The target is an archaeal uridylate kinase.

Target sequence: MKIVIKIGGSLIQPGEEIDLELVSKYAEIIRRLKREGHQLVIVVGGGVIARKYIEAMRKLEAPESICDLLGIKITRLNAYILISAVGDDVYPKVPESLEEAISVFSMGKIVVMGGLQPGQSTNAVAALLAESIRADILVNATTVDGVYTAPPETPGAKKLAQVTTEQLMEIMRSSTEFKAGEYRLFDPLAILIVRRAKLLVKIVDGRNPQNVLKAIKGEKVGTTIIP

Starting nanobody, numbered sequentially like the target: EVQLQASGGGFVQPGGSLRLSCAASGYSIRFLDMGWFRQAPGKEREFVSAILDYDGTTTYYADSVKGRFTISRDNSKNTVYLQMNSLRAEDTATYYCAPYVVDDDPRDEENYGYWGQGTQVTVSS

The two are predicted to dock like this:
Amino acid sequence: MKIVIKIGGSLIQPGEEIDLELVSKYAEIIRRLKREGHQLVIVVGGGVIARKYIEAMRKLEAPESICDLLGIKITRLNAYILISAVGDDVYPKVPESLEEAISVFSMGKIVVMGGLQPGQSTNAVAALLAESIRADILVNATTVDGVYTAPPETPGAKKLAQVTTEQLMEIMRSSTEFKAGEYRLFDPLAILIVRRAKLLVKIVDGRNPQNVLKAIKGEKVGTTIIP
Amino acid sequence: EVQLQASGGGFVQPGGSLRLSCAASGYSIRFLDMGWFRQAPGKEREFVSAILDYDGTTTYYADSVKGRFTISRDNSKNTVYLQMNSLRAEDTATYYCAPYVVDDDPRDEENYGYWGQGTQVTVSS
């Protein structure tokens, strides 16, 4: 299969320290999928350190596009950590353009990368890569076990087995009026790309990396986005 | 909201077979989790079968239909089927298909979305 895996930066760096145990488990899964004959692109988010740097930049009144540039650099640092953990069969550089990523993918190497441009989330980058390589699945590994009708702490919130792109847009729009960081699973640009490309997307709890394997095998896990 | 269309009902003799269809206009059934429920006159709607996962590897059946009914996907026809064999009079009901939406017990109708129009199955001599 052609597979794109988005690994949330909060999985790699949930606090002040990098979770090397979880990074090692993801590296094992990536190597396993490669040995099984899959073609892989991994997109990594920024995590806690990216948020800390961006908040500092905002207090200094930096424009959002400049904050985004810094966030991109941090996602690429996280990508290098994962490249080092995977080792063999991975392209040893972090691609900084869509064209470079596609070229490396065509060579049969594992691609590990972070952000591309200001104004794009790593979710949008993952969706763009999935569209460009005609991926069979995009697995979004995050710190929640799926999409909820409202933030999980909200009374009456229910976990959804599946959600349309229209419903997901509405859920995400409502939650941006509240500071629900982990609940911002997909931004509008990422949702648009998923819909136009008819991408199969699964959002899974990435704190258990086996959920990525379950999603790829077609087992019931997390939330499925219906494009 | 995803809307599914049930069809294929009819009259059949006891011991006979019938295949129901559930179609999704505008969406690929490859990505849809869904279930079948039925309602006989004067009774509550009851669970029949569900198919979860995009390749249809996770299936559920009510005890009353296990071994007689089979749920499957046909991606080429964008349709989920319920094959009903060895039909009995107690299988007479209106059959509904609906998308499985809330990630909870697939036997509970409250976890499903739009129910649409059902299709009538009548098992009689």

All structures and effects on binding described here came from computation, with nothing measured in an experiment.

## Step 1: Positions 27 and 54

Mutating the nanobody's Y to L at position 27 and Y to G at position 54 was expected to reduce affinity. In CDR1, Y27 had rested against the target's T164 and I226, while leucine made no stable contact. In CDR2, glycine gave up tyrosine's packing against target L200 and its hydrogen bond to the I216 backbone. The smaller residues probably left too much surface uncovered, and neither was kept.

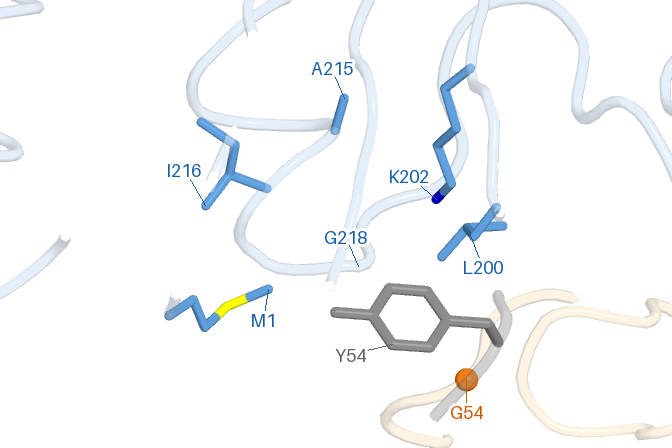
Y to G at position 54 near target L200, I216 and G218, with the old side chain gray, the new orange and target residues blue. Here and below, any dashes link polar atoms that lie close in one sampled model; only those that persist from model to model count as bonds in the text.

## Step 2: Positions 33 and 100

D to N at position 33 and Y to N at position 100 were together expected to reduce affinity sharply. Both original residues had made backbone hydrogen bonds with target Q162, and D33 had formed a salt bridge with K220. No reliable binding pose emerged, so the lost charge and the lost ring remained only suspects.

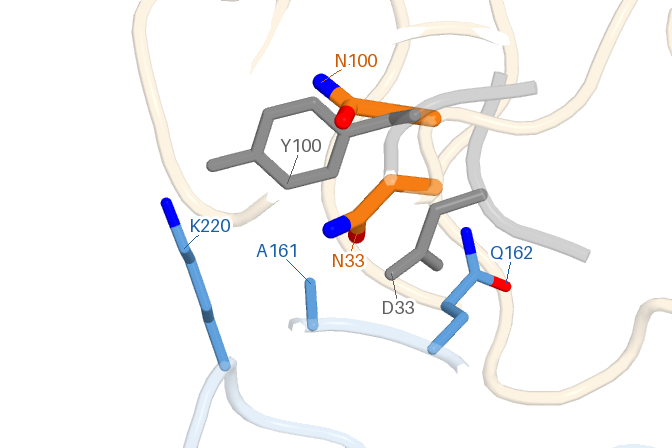
D to N at position 33 and Y to N at position 100, near target A161, Q162 and K220.

## Step 3: Positions 33 and 102

D to H at position 33, with V to I at position 102, was expected to enhance affinity, and this became the working design. Histidine kept the bond with target Q162, added packing against A161 and Q162, and hydrogen-bonded to T224, plausibly because its ring offers both surface and polar atoms. Target K220 lost its contacts with nanobody positions 33 and 53 but gained a salt bridge with CDR3's D103. Isoleucine leaned on target K158 as valine had.

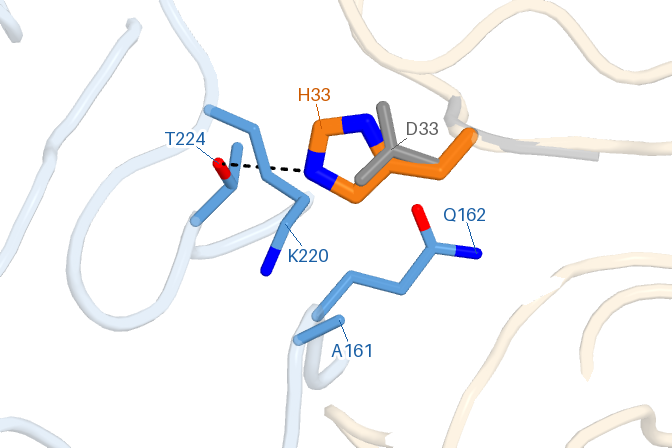
D to H at position 33, near target A161, Q162, K220 and T224.

## Step 4: Positions 54, 55 and 104

Three mutations were expected to enhance affinity further and were carried forward: Y to M at position 54, D to N at position 55 and D to E at position 104. Flexible methionine traded tyrosine's bond to target I216 for packing against L200 and a backbone bond with G218. N55 hydrogen-bonded to the target's K217 backbone, which aspartate had only grazed. Glutamate, one carbon longer than the idle D104, reached target K158 for a salt bridge. Any of these could have helped.

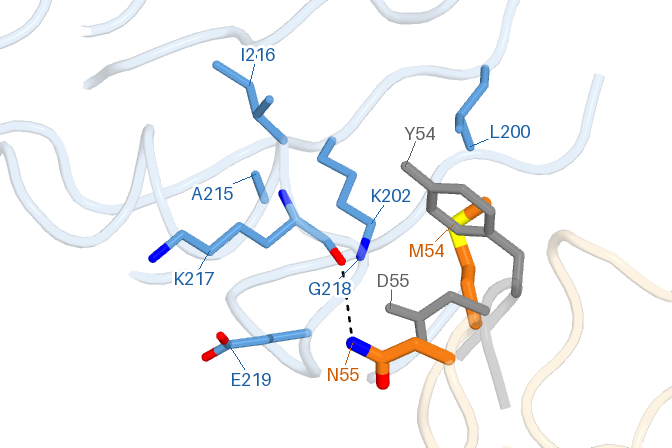
Y to M at position 54 and D to N at position 55, near target L200, K217 and G218.

## Step 5: Positions 53 and 100

A large reduction in affinity was expected from D to E at position 53 plus Y to L at position 100. D53 had fitted against target E219 and K220, and Y100 against A161. The variant could not be placed with confidence, leaving the cause open.

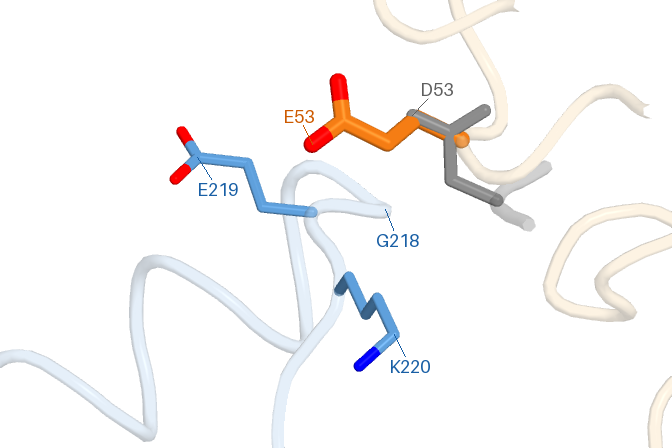
D to E at position 53, near target G218, E219 and K220.

## Step 6: Positions 33, 58 and 100

Combining H to S at position 33, T to Y at position 58 and Y to N at position 100 was expected to reduce affinity greatly. T58 had merely brushed target K220, but the other mutations removed both rings that packed against A161. That may have mattered, though there was no trustworthy pose to inspect.

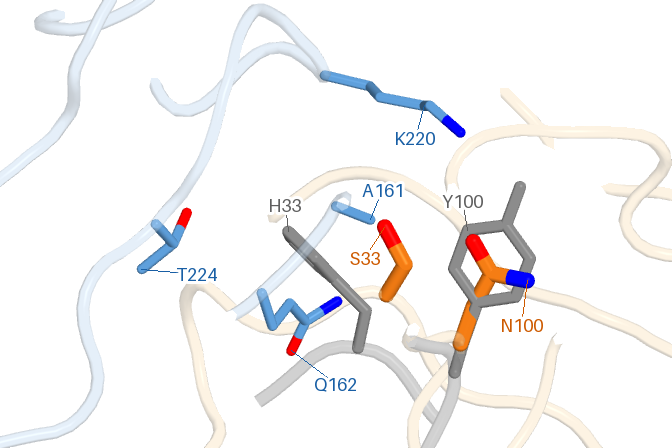
H to S at position 33 and Y to N at position 100, near target A161, Q162 and T224.

## Step 7: Positions 33, 53 and 102

With H to D at position 33, D to Y at position 53 and I to V at position 102, affinity was expected to fall steeply. The pose was again uncertain. Two mutations simply restored starting residues, which cast suspicion on the bulky tyrosine beside target E219 and K220.

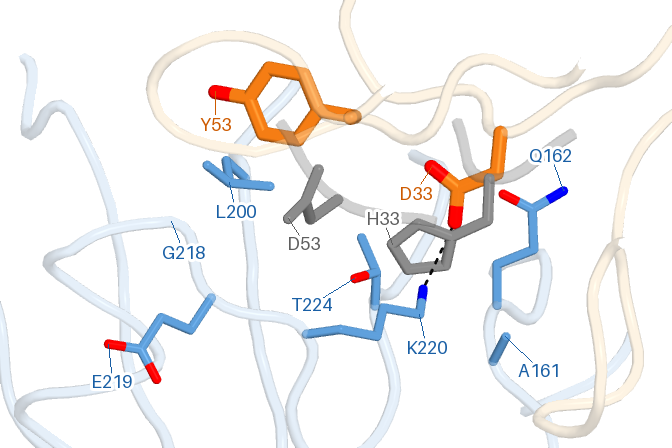
H to D at position 33 and D to Y at position 53, near target Q162, E219 and K220.

## Step 8: Positions 27 and 53

Y to S at position 27 and D to L at position 53 brought an expected large reduction in affinity, with no dependable pose. Serine removed the ring covering target T164 and I226, while leucine replaced an acid near K220 with a hydrophobic group. Either could have been responsible.

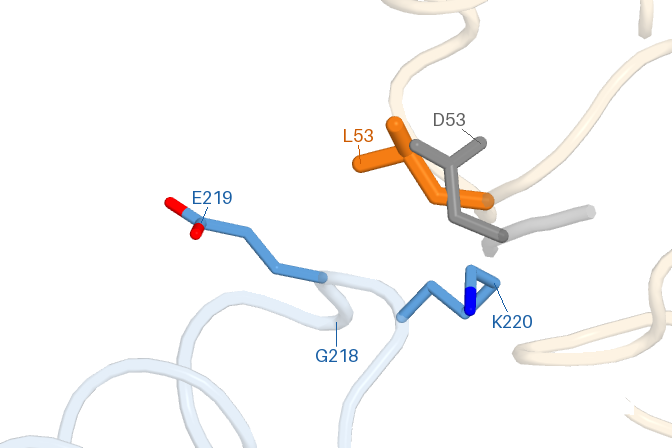
D to L at position 53, near target G218, E219 and K220.

## Step 9: Positions 32 and 100

Changing L to F at position 32 and Y to R at position 100 was expected to reduce affinity severely. L32 had sat against target I226, and Y100 against A161. Arginine's positive charge might have suited this lysine-rich surface poorly, but the model gave no convincing pose to check.

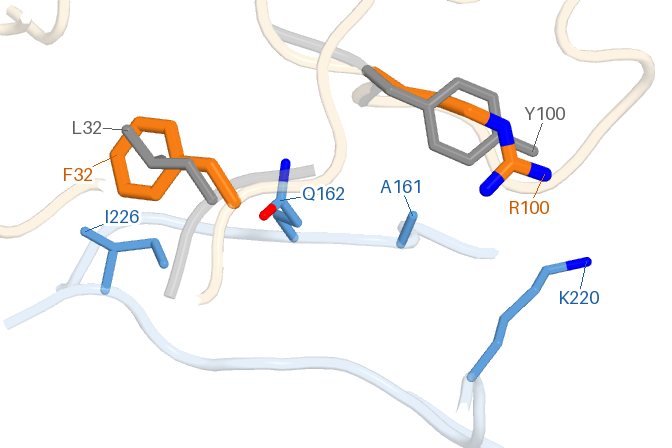
Y to R at position 100 and L to F at position 32, near target A161, K220 and I226.

## Step 10: Positions 32 and 104

Affinity was expected to drop with L to W at position 32 and E to R at position 104. Tryptophan still touched target I226, although the nanobody's Y27 no longer did. Arginine replaced the salt bridge to target K158 with two neighboring positive charges, a likely penalty.

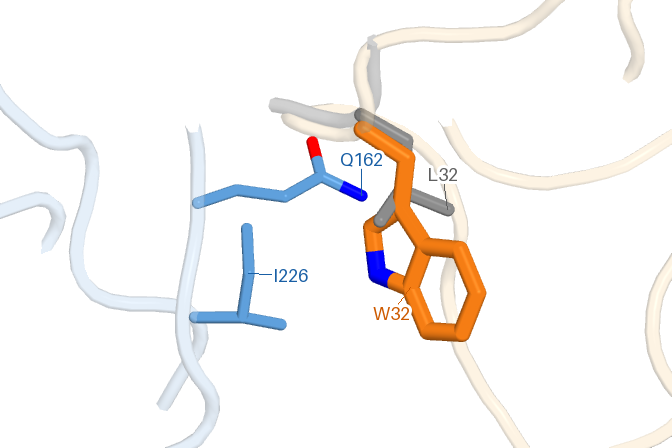
L to W at position 32, near target Q162 and I226.

## Step 11: Positions 52, 58 and 100

L to N at position 52, T to E at position 58 and Y to L at position 100 were expected to reduce affinity. Asparagine lost most of leucine's packing against target K220, and E58 found no lasting partner. L100 preserved tyrosine's contacts, but the nanobody's H33 lost its hold on target A161 and T224. Since L100 allowed a pose here, it probably did not explain step 5 alone.

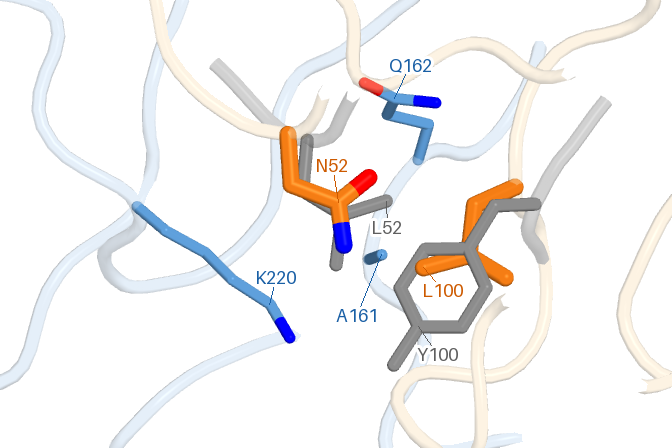
Y to L at position 100 and L to N at position 52, near target A161, Q162 and K220.

## Step 12: Positions 55 and 58

Affinity was expected to stay about level after N to S at position 55 and T to K at position 58. Serine swapped the bond to target K217 for a backbone bond with G218, and lysine lost only a glancing touch on K220. The working design stood.

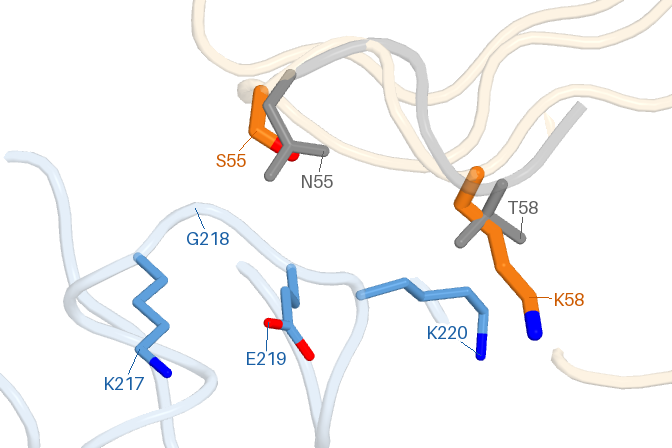
N to S at position 55 and T to K at position 58, near target K217, G218 and K220.

## Step 13: Positions 33 and 101

H to P at position 33, alongside V to L at position 101, was expected to reduce affinity substantially. Proline retained the backbone bond with target Q162 but lost histidine's packing and its bond to T224. L101 kept valine's backbone bond with target A161 and added contact with Q162, so the missing histidine seemed the likelier cause.

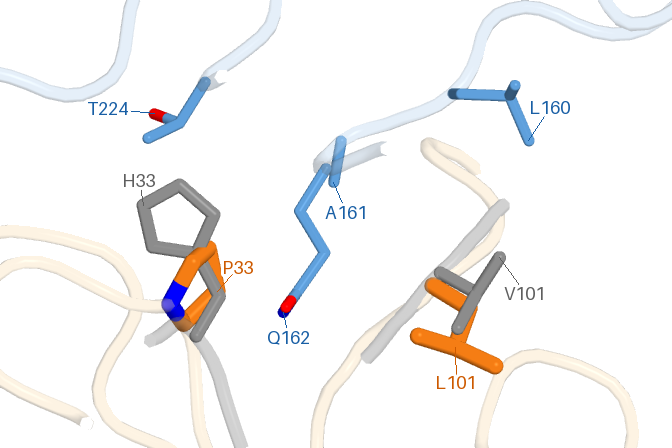
V to L at position 101 and H to P at position 33, near target A161, Q162 and T224.

## Step 14: Positions 31, 54 and 58

Reduced affinity was expected from F to W at position 31, M to F at position 54 and T to D at position 58. W31 kept target L200 but lost P227, F54 kept G218 but lost L200, and D58 made no steady contact. The nanobody's H33 also lost its bond to T224, perhaps because the bulkier rings shifted the fit.

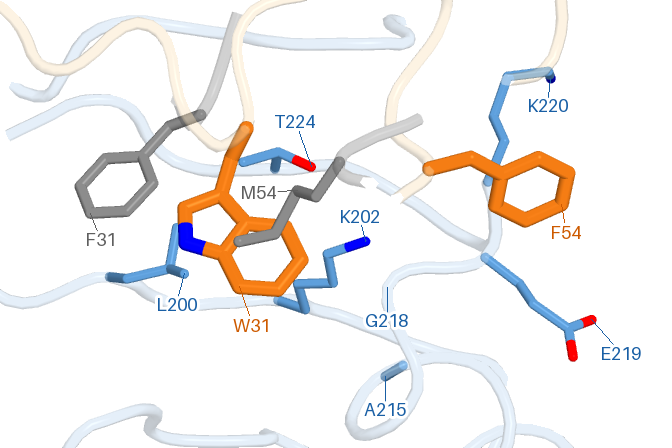
F to W at position 31 and M to F at position 54, near target L200, G218 and T224.

## Step 15: Positions 54 and 100

M to H at position 54 with Y to I at position 100 was expected to reduce affinity markedly. H54 bonded to the target's K217 backbone but gave up methionine's L200 packing and G218 bond. I100 kept its backbone bond with target Q162 yet no longer packed against A161. Once more, the nanobody's H33 lost A161 and T224.

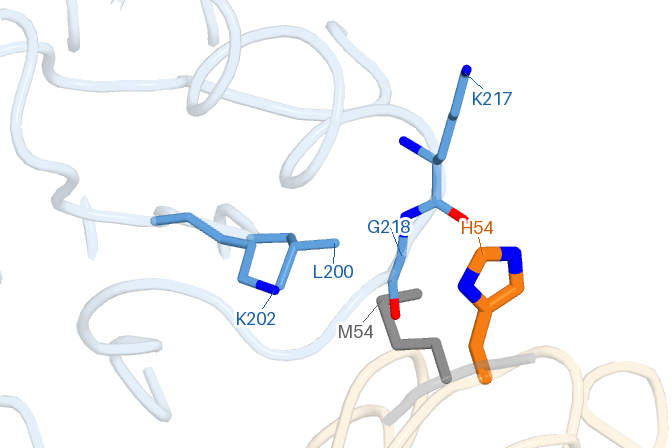
M to H at position 54, near target L200, K217 and G218.

## Step 16: Positions 28 and 58

S to T at position 28 and T to D at position 58 were expected to enhance affinity, and both were kept. Threonine hydrogen-bonded to target K198, where serine had made no stable contact. The nanobody's F31 moved from L200 and P227 onto Q162, T164 and I226, while Y27 left I226. D58 only skimmed target K220, as threonine had, so the contacts pointed to the rearranged CDR1 without isolating it.

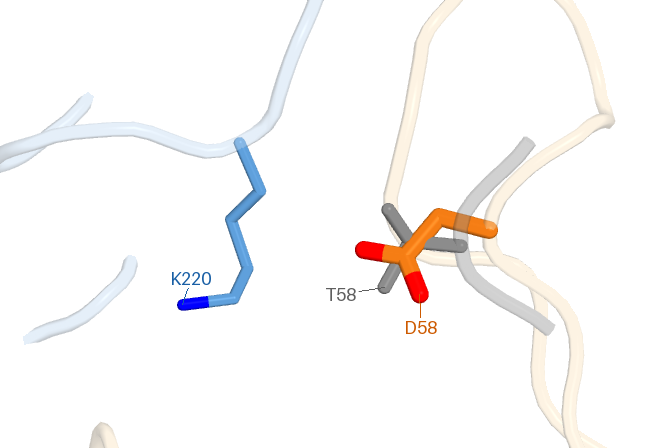
T to D at position 58, near target K220.

## What this target wants

The best design combined steps 3, 4 and 16. It had a confidently modelled interface and was expected to bind far more strongly than the start.

Final sequence: EVQLQASGGGFVQPGGSLRLSCAASGYTIRFLHMGWFRQAPGKEREFVSAILDMNGTDTYYADSVKGRFTISRDNSKNTVYLQMNSLRAEDTATYYCAPYVIDEDPRDEENYGYWGQGTQVTVSS

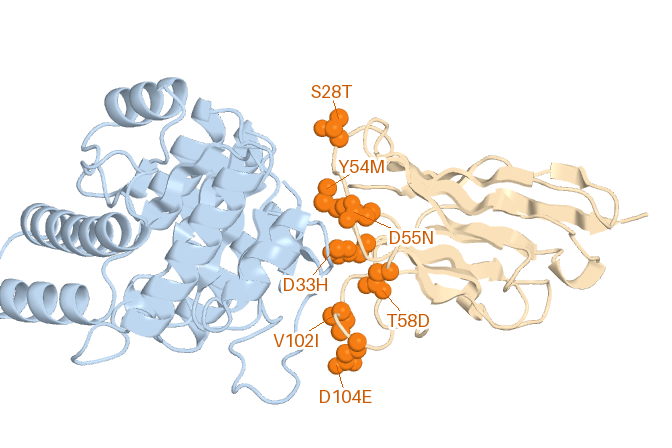
The final complex, with the target pale blue, the nanobody pale orange and side chains that differ from the start as orange spheres.

The predictions favored backbone hydrogen bonds from nanobody positions 100, 101 and 103 to target Q162, A161 and K159, supported by two rings: H33, reaching T224, and Y100, lying against A161. They favored an acid at position 103 for target K159 and K220, and hydrophobic side chains at positions 52, 54 and 102 against K220, L200 and K158. In CDR1, I29, F31 and L32 covered the target's T164, T224 and I226. Small polar residues suited positions 28 and 55, near target K198 and K217.

The predictions disfavored variants that replaced H33, D53 or Y100, enlarged the side chains at 31 or 32, or put a positive charge at 104. Because mutations always came in groups, these remained patterns rather than isolated effects.